# A nanobody against a Paenibacillus XRE family regulator

The target is an XRE family transcriptional regulator from Paenibacillus, or possibly one domain of it: MNKVNKYRFYESIGLRELRRSRGLSVEAAALLIGIKEDQLCRYEENPSDTPVSLALRIASVLNCDYDLITFAEK

The starting binder is a nanobody: QVQLQESGGGLVQAGGSLRLSCAGSGRTSSIEPMAWFRQAPGKEREFVSSIKWDSGRTVYRDSVKGRFTIARDNAANAVYLQMNSLKPEDTAVYYCAAWLPGEPPGYWGQGTQVTVSS

Predicted starting complex, target first:
Amino acid sequence: MNKVNKYRFYESIGLRELRRSRGLSVEAAALLIGIKEDQLCRYEENPSDTPVSLALRIASVLNCDYDLITFAEK
Amino acid sequence: QVQLQESGGGLVQAGGSLRLSCAGSGRTSSIEPMAWFRQAPGKEREFVSSIKWDSGRTVYRDSVKGRFTIARDNAANAVYLQMNSLKPEDTAVYYCAAWLPGEPPGYWGQGTQVTVSS
Repeated sequence: MNKVNKYRFYESIGLRELRRSRGLSVEAAALLIGIKEDQLCRYEENPSDTPVSLALRIASVLNCDYDLITFAEK
Repeated sequence: QVQLQESGGGLVQAGGSLRLSCAGSGRTSSIEPMAWFRQAPGKEREFVSSIKWDSGRTVYRDSVKGRFTIARDNAANAVYLQMNSLKPEDTAVYYCAAWLPGEPPGYWGQGTQVTVSS
């Protein structure tokens, strides 16, 4: 968030942080997204590996605009 | 495509019970999974419980385990949330949500108010 923050009005939120803020365990989130728990954990650690269609599904499950979630890392 | 309608909310004393219902219409034969979320004023919408339609597998947020029960009724294309031992912190608008396999967008109901007085 450090150097990009200077140029943006909004800060993006990390995938793990967002999931926890919605009160979702890895189990609950994985069930709703339709993937395995270990897959979700891997995407939370490496968000840029998340396929676009899956990222859109995740945004829907987490009730957050896709553009506000950090899927592409610097 | 899919329309969801919640019902069963209301005002109840702490320790009381309510049963919420979510009826689906439209393209409901493909729904998988369904869930309940809730949102209190000034707070973020948070997960309550979910059910996988085909298997009946359920998941609950920790704070409602043992008090809330999610169940499905295949014949009615409906899901229920039985809420027992209600507490003031359970006060919120409760939303039903559903997803279709492989489709990113979810479908959400308009919500039903649950108010628990102490």

The site spans the target's S21 to L32, including the charged R22 and E27 and the leucines L31 and L32, and a helical stretch bearing L56, R57, S60 and V61. The binder's framework, CDR1 and CDR2 meet the first region, while CDR3 mainly meets the second.

Numbering is sequential along each chain rather than by an antibody scheme. The structures here are computed, so every effect on binding is a prediction, not a measurement. Each candidate mutates the baseline, the best design so far.

## CDR3 and the helix bearing target R57

Binder W99 lies against target L32, R57 and V61 and hydrogen-bonds to S60. Binder P104 touches target L56 and R57, its backbone bonding to S60. How is binding affected by W99R/P104N?

Prediction: Very negatively. No reliable pose emerges. Both nonpolar rings give way to polar side chains, but their effects cannot be separated here.

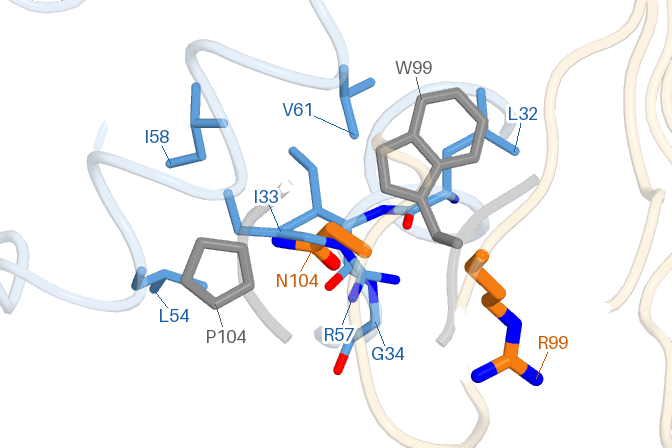
W99R/P104N laid onto the baseline pose near target L32, R57 and V61, with old side chains gray, new ones orange and target residues blue. The close-ups each come from a single predicted structure, whose polar contacts are dashed; a bond that most other predictions lack is treated as absent in the text.

W99T alone puts a small, branched residue where tryptophan spans target L32, R57 and V61. Is binding diminished in this candidate?

Prediction: Yes, greatly. The binder's placement becomes uncertain. Threonine is probably too short to fill the space or reach target S60.

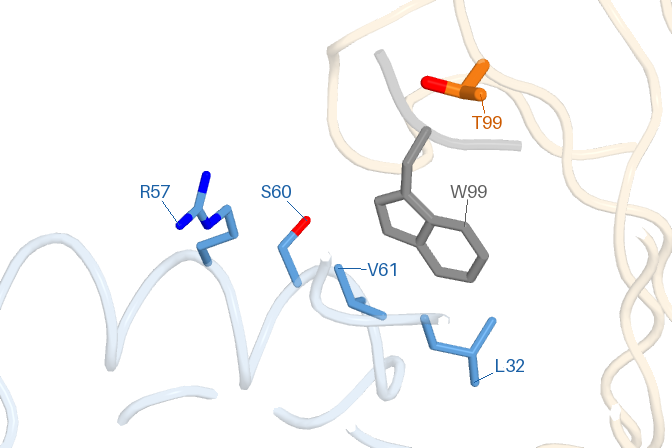
W99T beside target L32, R57, S60 and V61.

Binder P101, also in CDR3, has no consistent contact with the target. Would one anticipate P101G to bind less well than the baseline?

Prediction: Yes, much weaker binding is anticipated, with no dependable pose. Direct contacts do not explain this. Proline may hold the loop in a shape that flexible glycine cannot maintain.

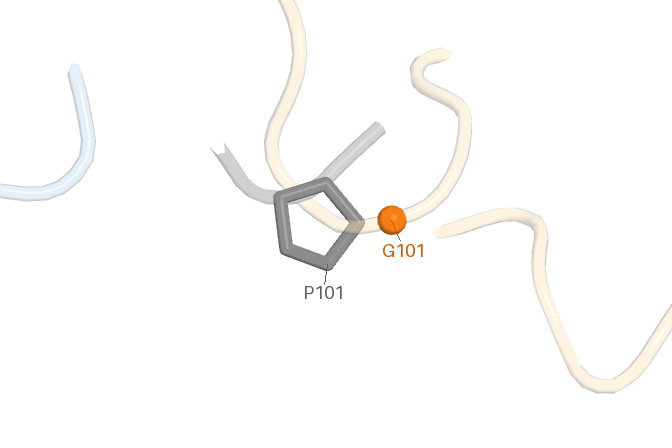
P101G, with no target residue close enough to be drawn.

## The leucine patch and the adjoining helix

Binder P33 in CDR1 rests on target L31 and L32, and binder K52 in CDR2 leans on L31. Does P33V/K52R improve, impair or maintain binding?

Prediction: It likely impairs it. V33 touches only target L32, while R52 keeps the L31 contact and hydrogen-bonds to that residue's backbone. Binder E32 gains a salt bridge with target R57, but binder A35 loses target L32 and binder R57 loses its salt bridge with target E37. The new polar bonds may not repay the poorer coverage of the leucines.

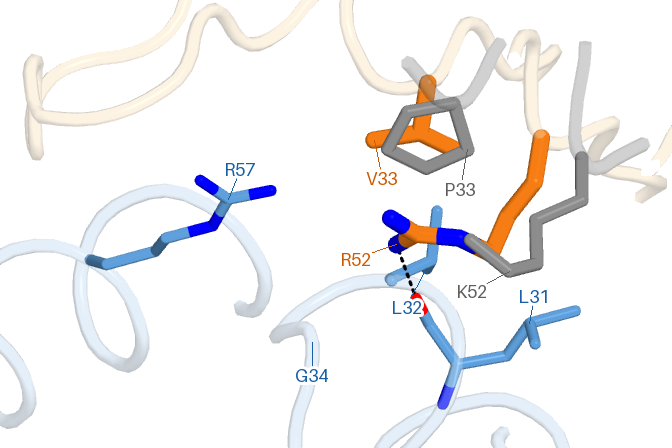
P33V/K52R beside target L31, L32, G34 and R57.

W99R/P104T replaces the tryptophan over target L32, R57 and V61 and the proline against L56 and R57. Would it tighten or loosen the grip?

Prediction: Loosen it considerably. The complex cannot be modelled with confidence. Threonine at 104 rescues the pair no more than asparagine does, casting suspicion on the shared W99R.

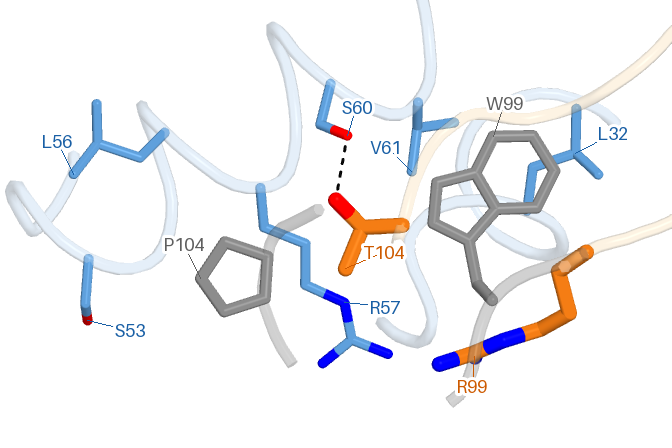
W99R/P104T beside target L32, L56, R57, S60 and V61.

W99F keeps an aromatic ring where tryptophan covers target L32, R57 and V61 and bonds to S60. How is binding affected?

Prediction: Negatively, though less severely than with threonine. The pose is again uncertain. Phenylalanine may preserve some packing, but it is smaller and lacks tryptophan's hydrogen-bonding ring NH.

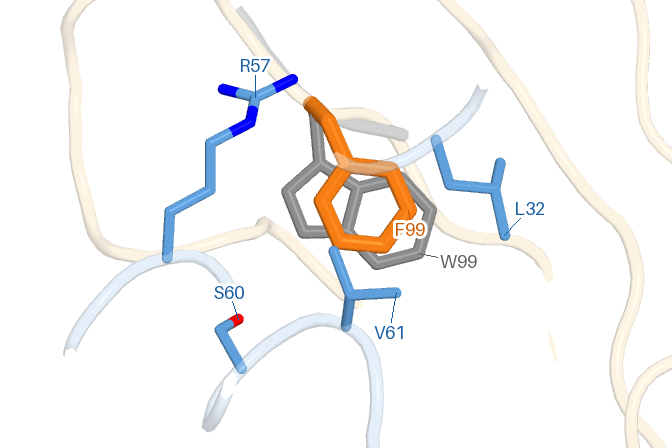
W99F beside target L32, R57, S60 and V61.

Now W99R comes alone, changing the same contacts with target L32, R57, S60 and V61. Is binding diminished?

Prediction: Yes, sharply, and no convincing pose is found. This mutation alone is enough to account for both earlier pairs. Arginine plausibly clashes here, bringing positive charge next to target R57 and onto a largely nonpolar surface.

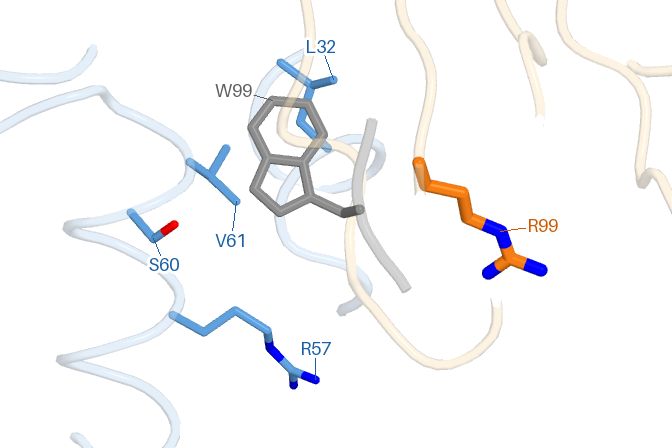
W99R beside target L32, R57, S60 and V61.

Binder S50 in CDR2 sits against target L32, while binder P105 only grazes target S60. Would one anticipate S50K/P105S to bind less well than the baseline?

Prediction: Yes, far less well, with no settled placement. Burying lysine's charge against a leucine is a plausible cause, although P105S could contribute.

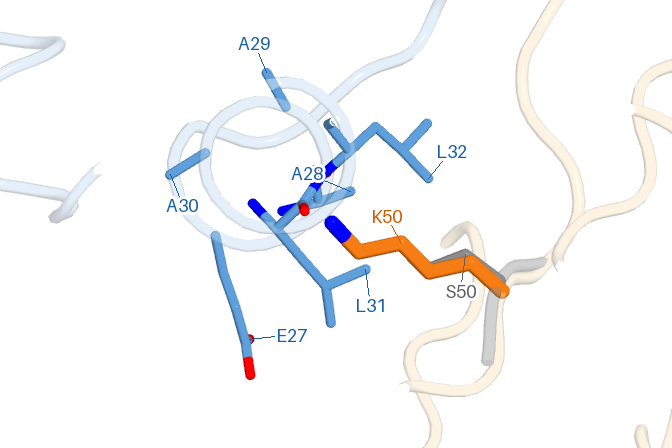
S50K laid onto the baseline pose near target A28, L31 and L32.

S50M/P104Y changes the serine against target L32 and the proline that touches L56 and R57 and bonds to S60. Does it improve, impair or maintain binding?

Prediction: It likely improves it, and this candidate becomes the baseline. M50 reaches both target L31 and L32. Y104 lies on target S53 and L56, giving up R57 but keeping the backbone bond to S60. Elsewhere, binder P33 loses target L31, binder A35 loses its packing on L32, and binder R57 loses E37. Larger, uncharged side chains may cover these surfaces better, though neither mutation can be credited alone.

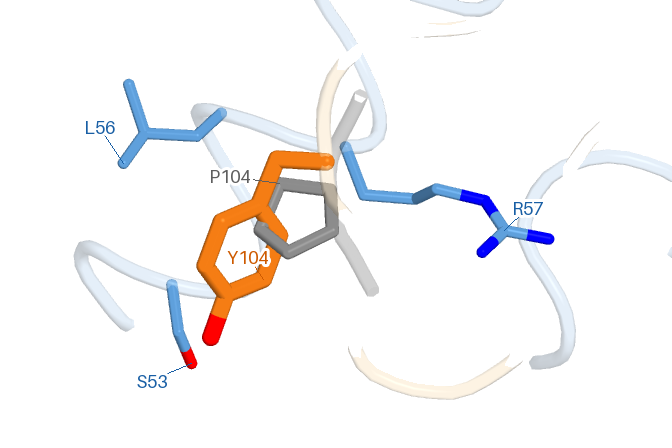
P104Y beside target S53, L56 and R57.

In this baseline, binder W99 contacts target L32, R57, S60 and V61, still hydrogen-bonding to S60. With M50 and Y104 present, would W99T tighten or loosen the grip?

Prediction: Loosen it greatly, again without a trustworthy pose. The added bulk elsewhere apparently cannot stand in for tryptophan.

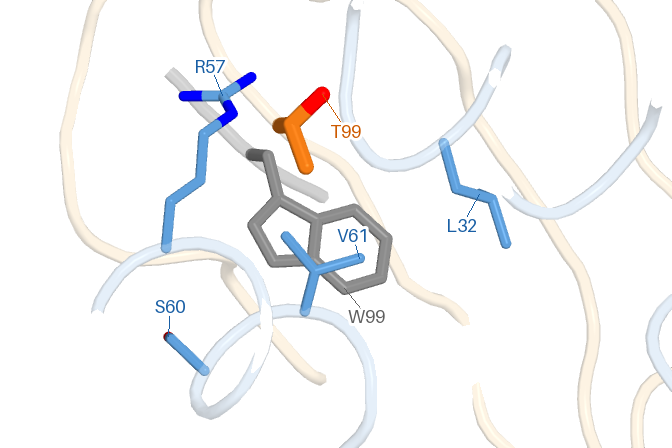
W99T in the updated baseline, beside target L32, R57, S60 and V61.

Binder P33 now rests on target L32, and the backbone of binder L100 hydrogen-bonds to target R57. How is binding affected by P33T/L100D?

Prediction: Very negatively. T33 only skims the target leucines, and D100 hardly meets target R57 despite their opposite charges. Binder W99 and E103 also lose target R57, and binder V59 loses target E27. The pair may shift the loops enough to undo the backbone bonds around the target arginine.

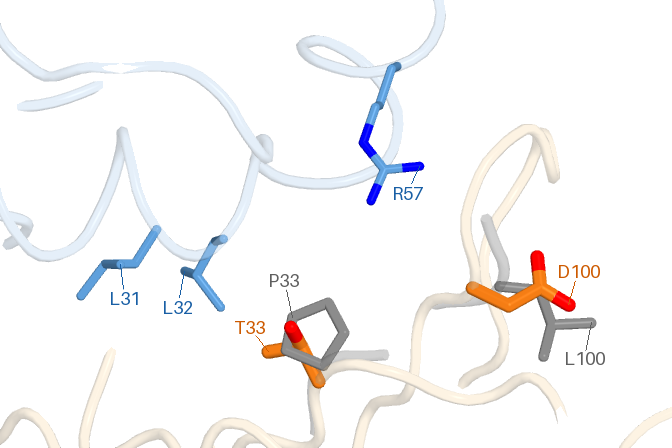
P33T/L100D beside target L31, L32 and R57.

## The CDR3 edge near target S60

Binder P105 makes only glancing contact with target S60. Is binding diminished in the P105G candidate?

Prediction: No, it is enhanced, and G105 joins the baseline. The contact stays just as faint, so it does not explain the gain. Removing proline's constraint may let the neighbouring backbone settle more comfortably.

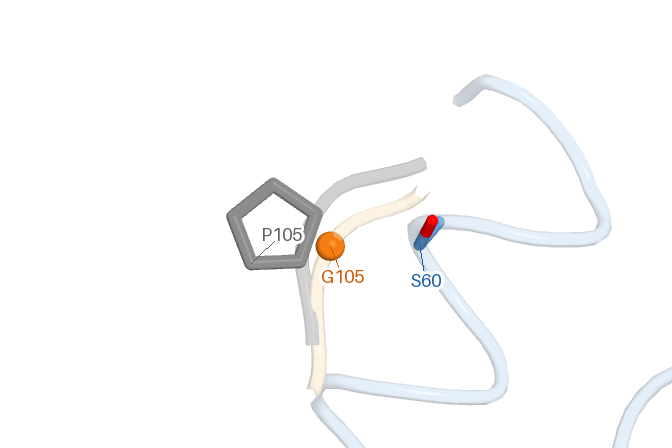
P105G beside target S60.

Binder L100 bonds to target R57 through its backbone, and binder G105 brushes target S60. Would one anticipate L100F/G105R to bind less well than the baseline?

Prediction: No, one would anticipate better binding, and both mutations carry forward. F100 keeps the backbone bond, and R105 stays marginal to target S60. Binder Y104 trades target S53 for R57. A subtle adjustment of the loop may be responsible, but either mutation could drive it.

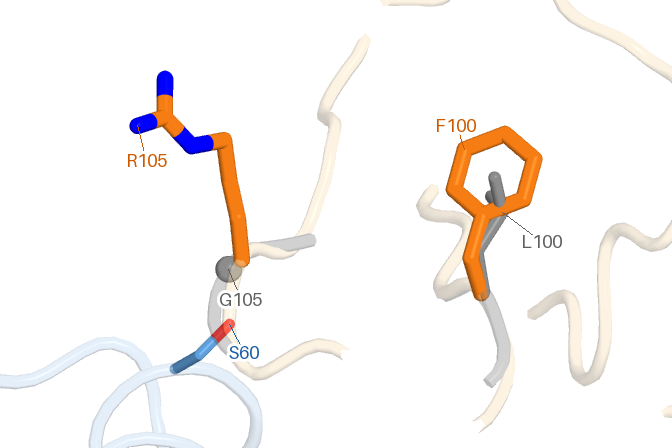
L100F/G105R with target S60.

## CDR2 and the centre of the interface

Binder K52 lies along target L31, while binder R105 scarcely reaches target S60. Does K52G/R105A improve, impair or maintain binding?

Prediction: It likely impairs it severely. G52 has no lasting target contact, and A105 remains peripheral. Losing lysine's hydrocarbon stem against the leucine is a plausible cause, though R105A may share the blame.

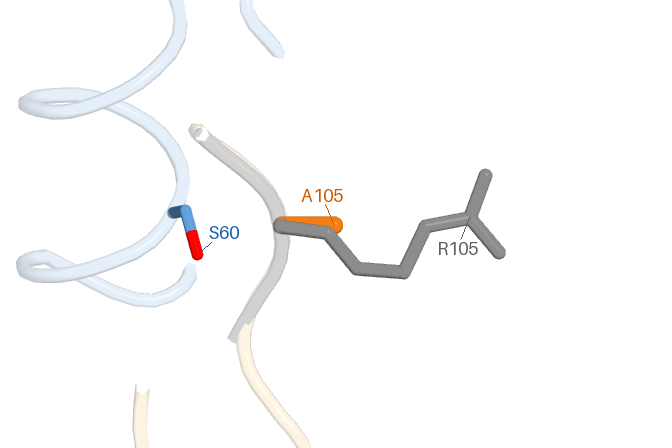
R105A beside target S60.

Binder A35 is only just in contact with target L32. The binder's own R57 forms a salt bridge with target E27 and lies against L31. Would A35G/R57L tighten or loosen the grip?

Prediction: Loosen it markedly, leaving the pose unresolved. Leucine cannot pair with glutamate's charge, and glycine may destabilize the strand at position 35. Either could matter.

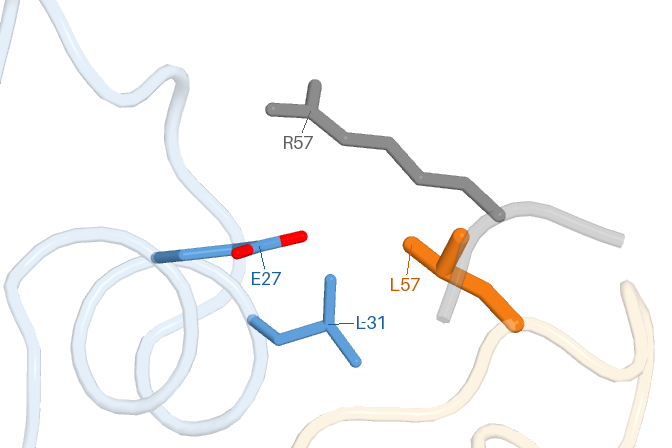
Binder R57L beside target E27 and L31.

Binder W99 now lies against target R57 and V61 and hydrogen-bonds to S60. W99E brings a negative charge near that arginine. How is binding affected?

Prediction: Very negatively, with no credible pose. A possible salt bridge seems a poor substitute for a broad aromatic surface.

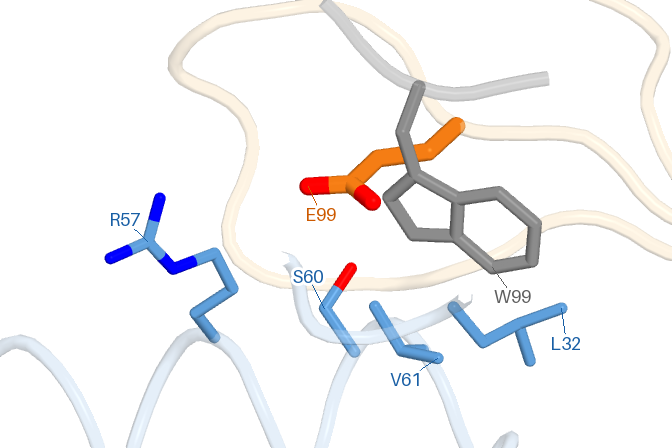
W99E beside target L32, R57, S60 and V61.

## What the target wants

The best design carries S50M/L100F/P104Y/P105R. It has a confidently modelled interface and is predicted to bind far better than the start: QVQLQESGGGLVQAGGSLRLSCAGSGRTSSIEPMAWFRQAPGKEREFVSMIKWDSGRTVYRDSVKGRFTIARDNAANAVYLQMNSLKPEDTAVYYCAAWFPGEYRGYWGQGTQVTVSS

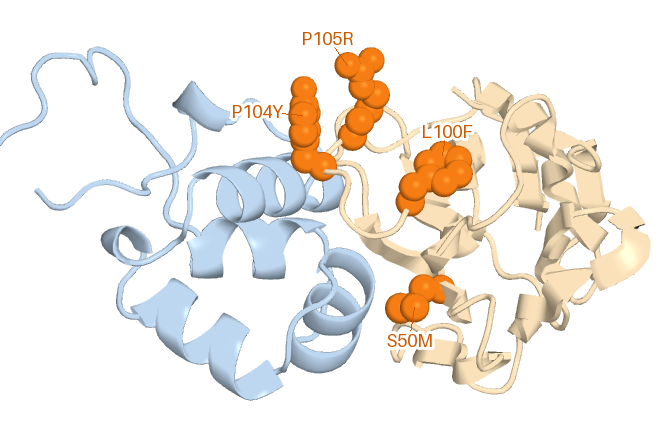
The whole final complex, with the target pale blue, the binder pale orange and side chains that differ from the start as orange spheres.

Most clearly, the predictions favor tryptophan at binder position 99, covering target R57 and V61 and bonding to S60. Smaller or charged replacements all fare worse. They also favor a CDR3 shaped so that the backbones of 100 and 103 bond to target R57, and those of 104 and 106 to S60. That means keeping proline at 101 but releasing it at 105. Aromatics at 100 and 104 suit this arrangement, though each appears only with a partner mutation.

Over target A28, L31 and L32, the models favor nonpolar coverage from binder P33, F37, F47, M50, V59 and the stem of K52. Charges belong at the rim, where binder R57 pairs with target E27 and binder E44 with target R22. The framework contacts, including F47's backbone bond to target R22, persist but go untested.

The predictions argue against charge at 99 and, less certainly because the mutations come in pairs, against lysine at 50, aspartate at 100, or stripping away the long side chains at binder positions 52 and 57.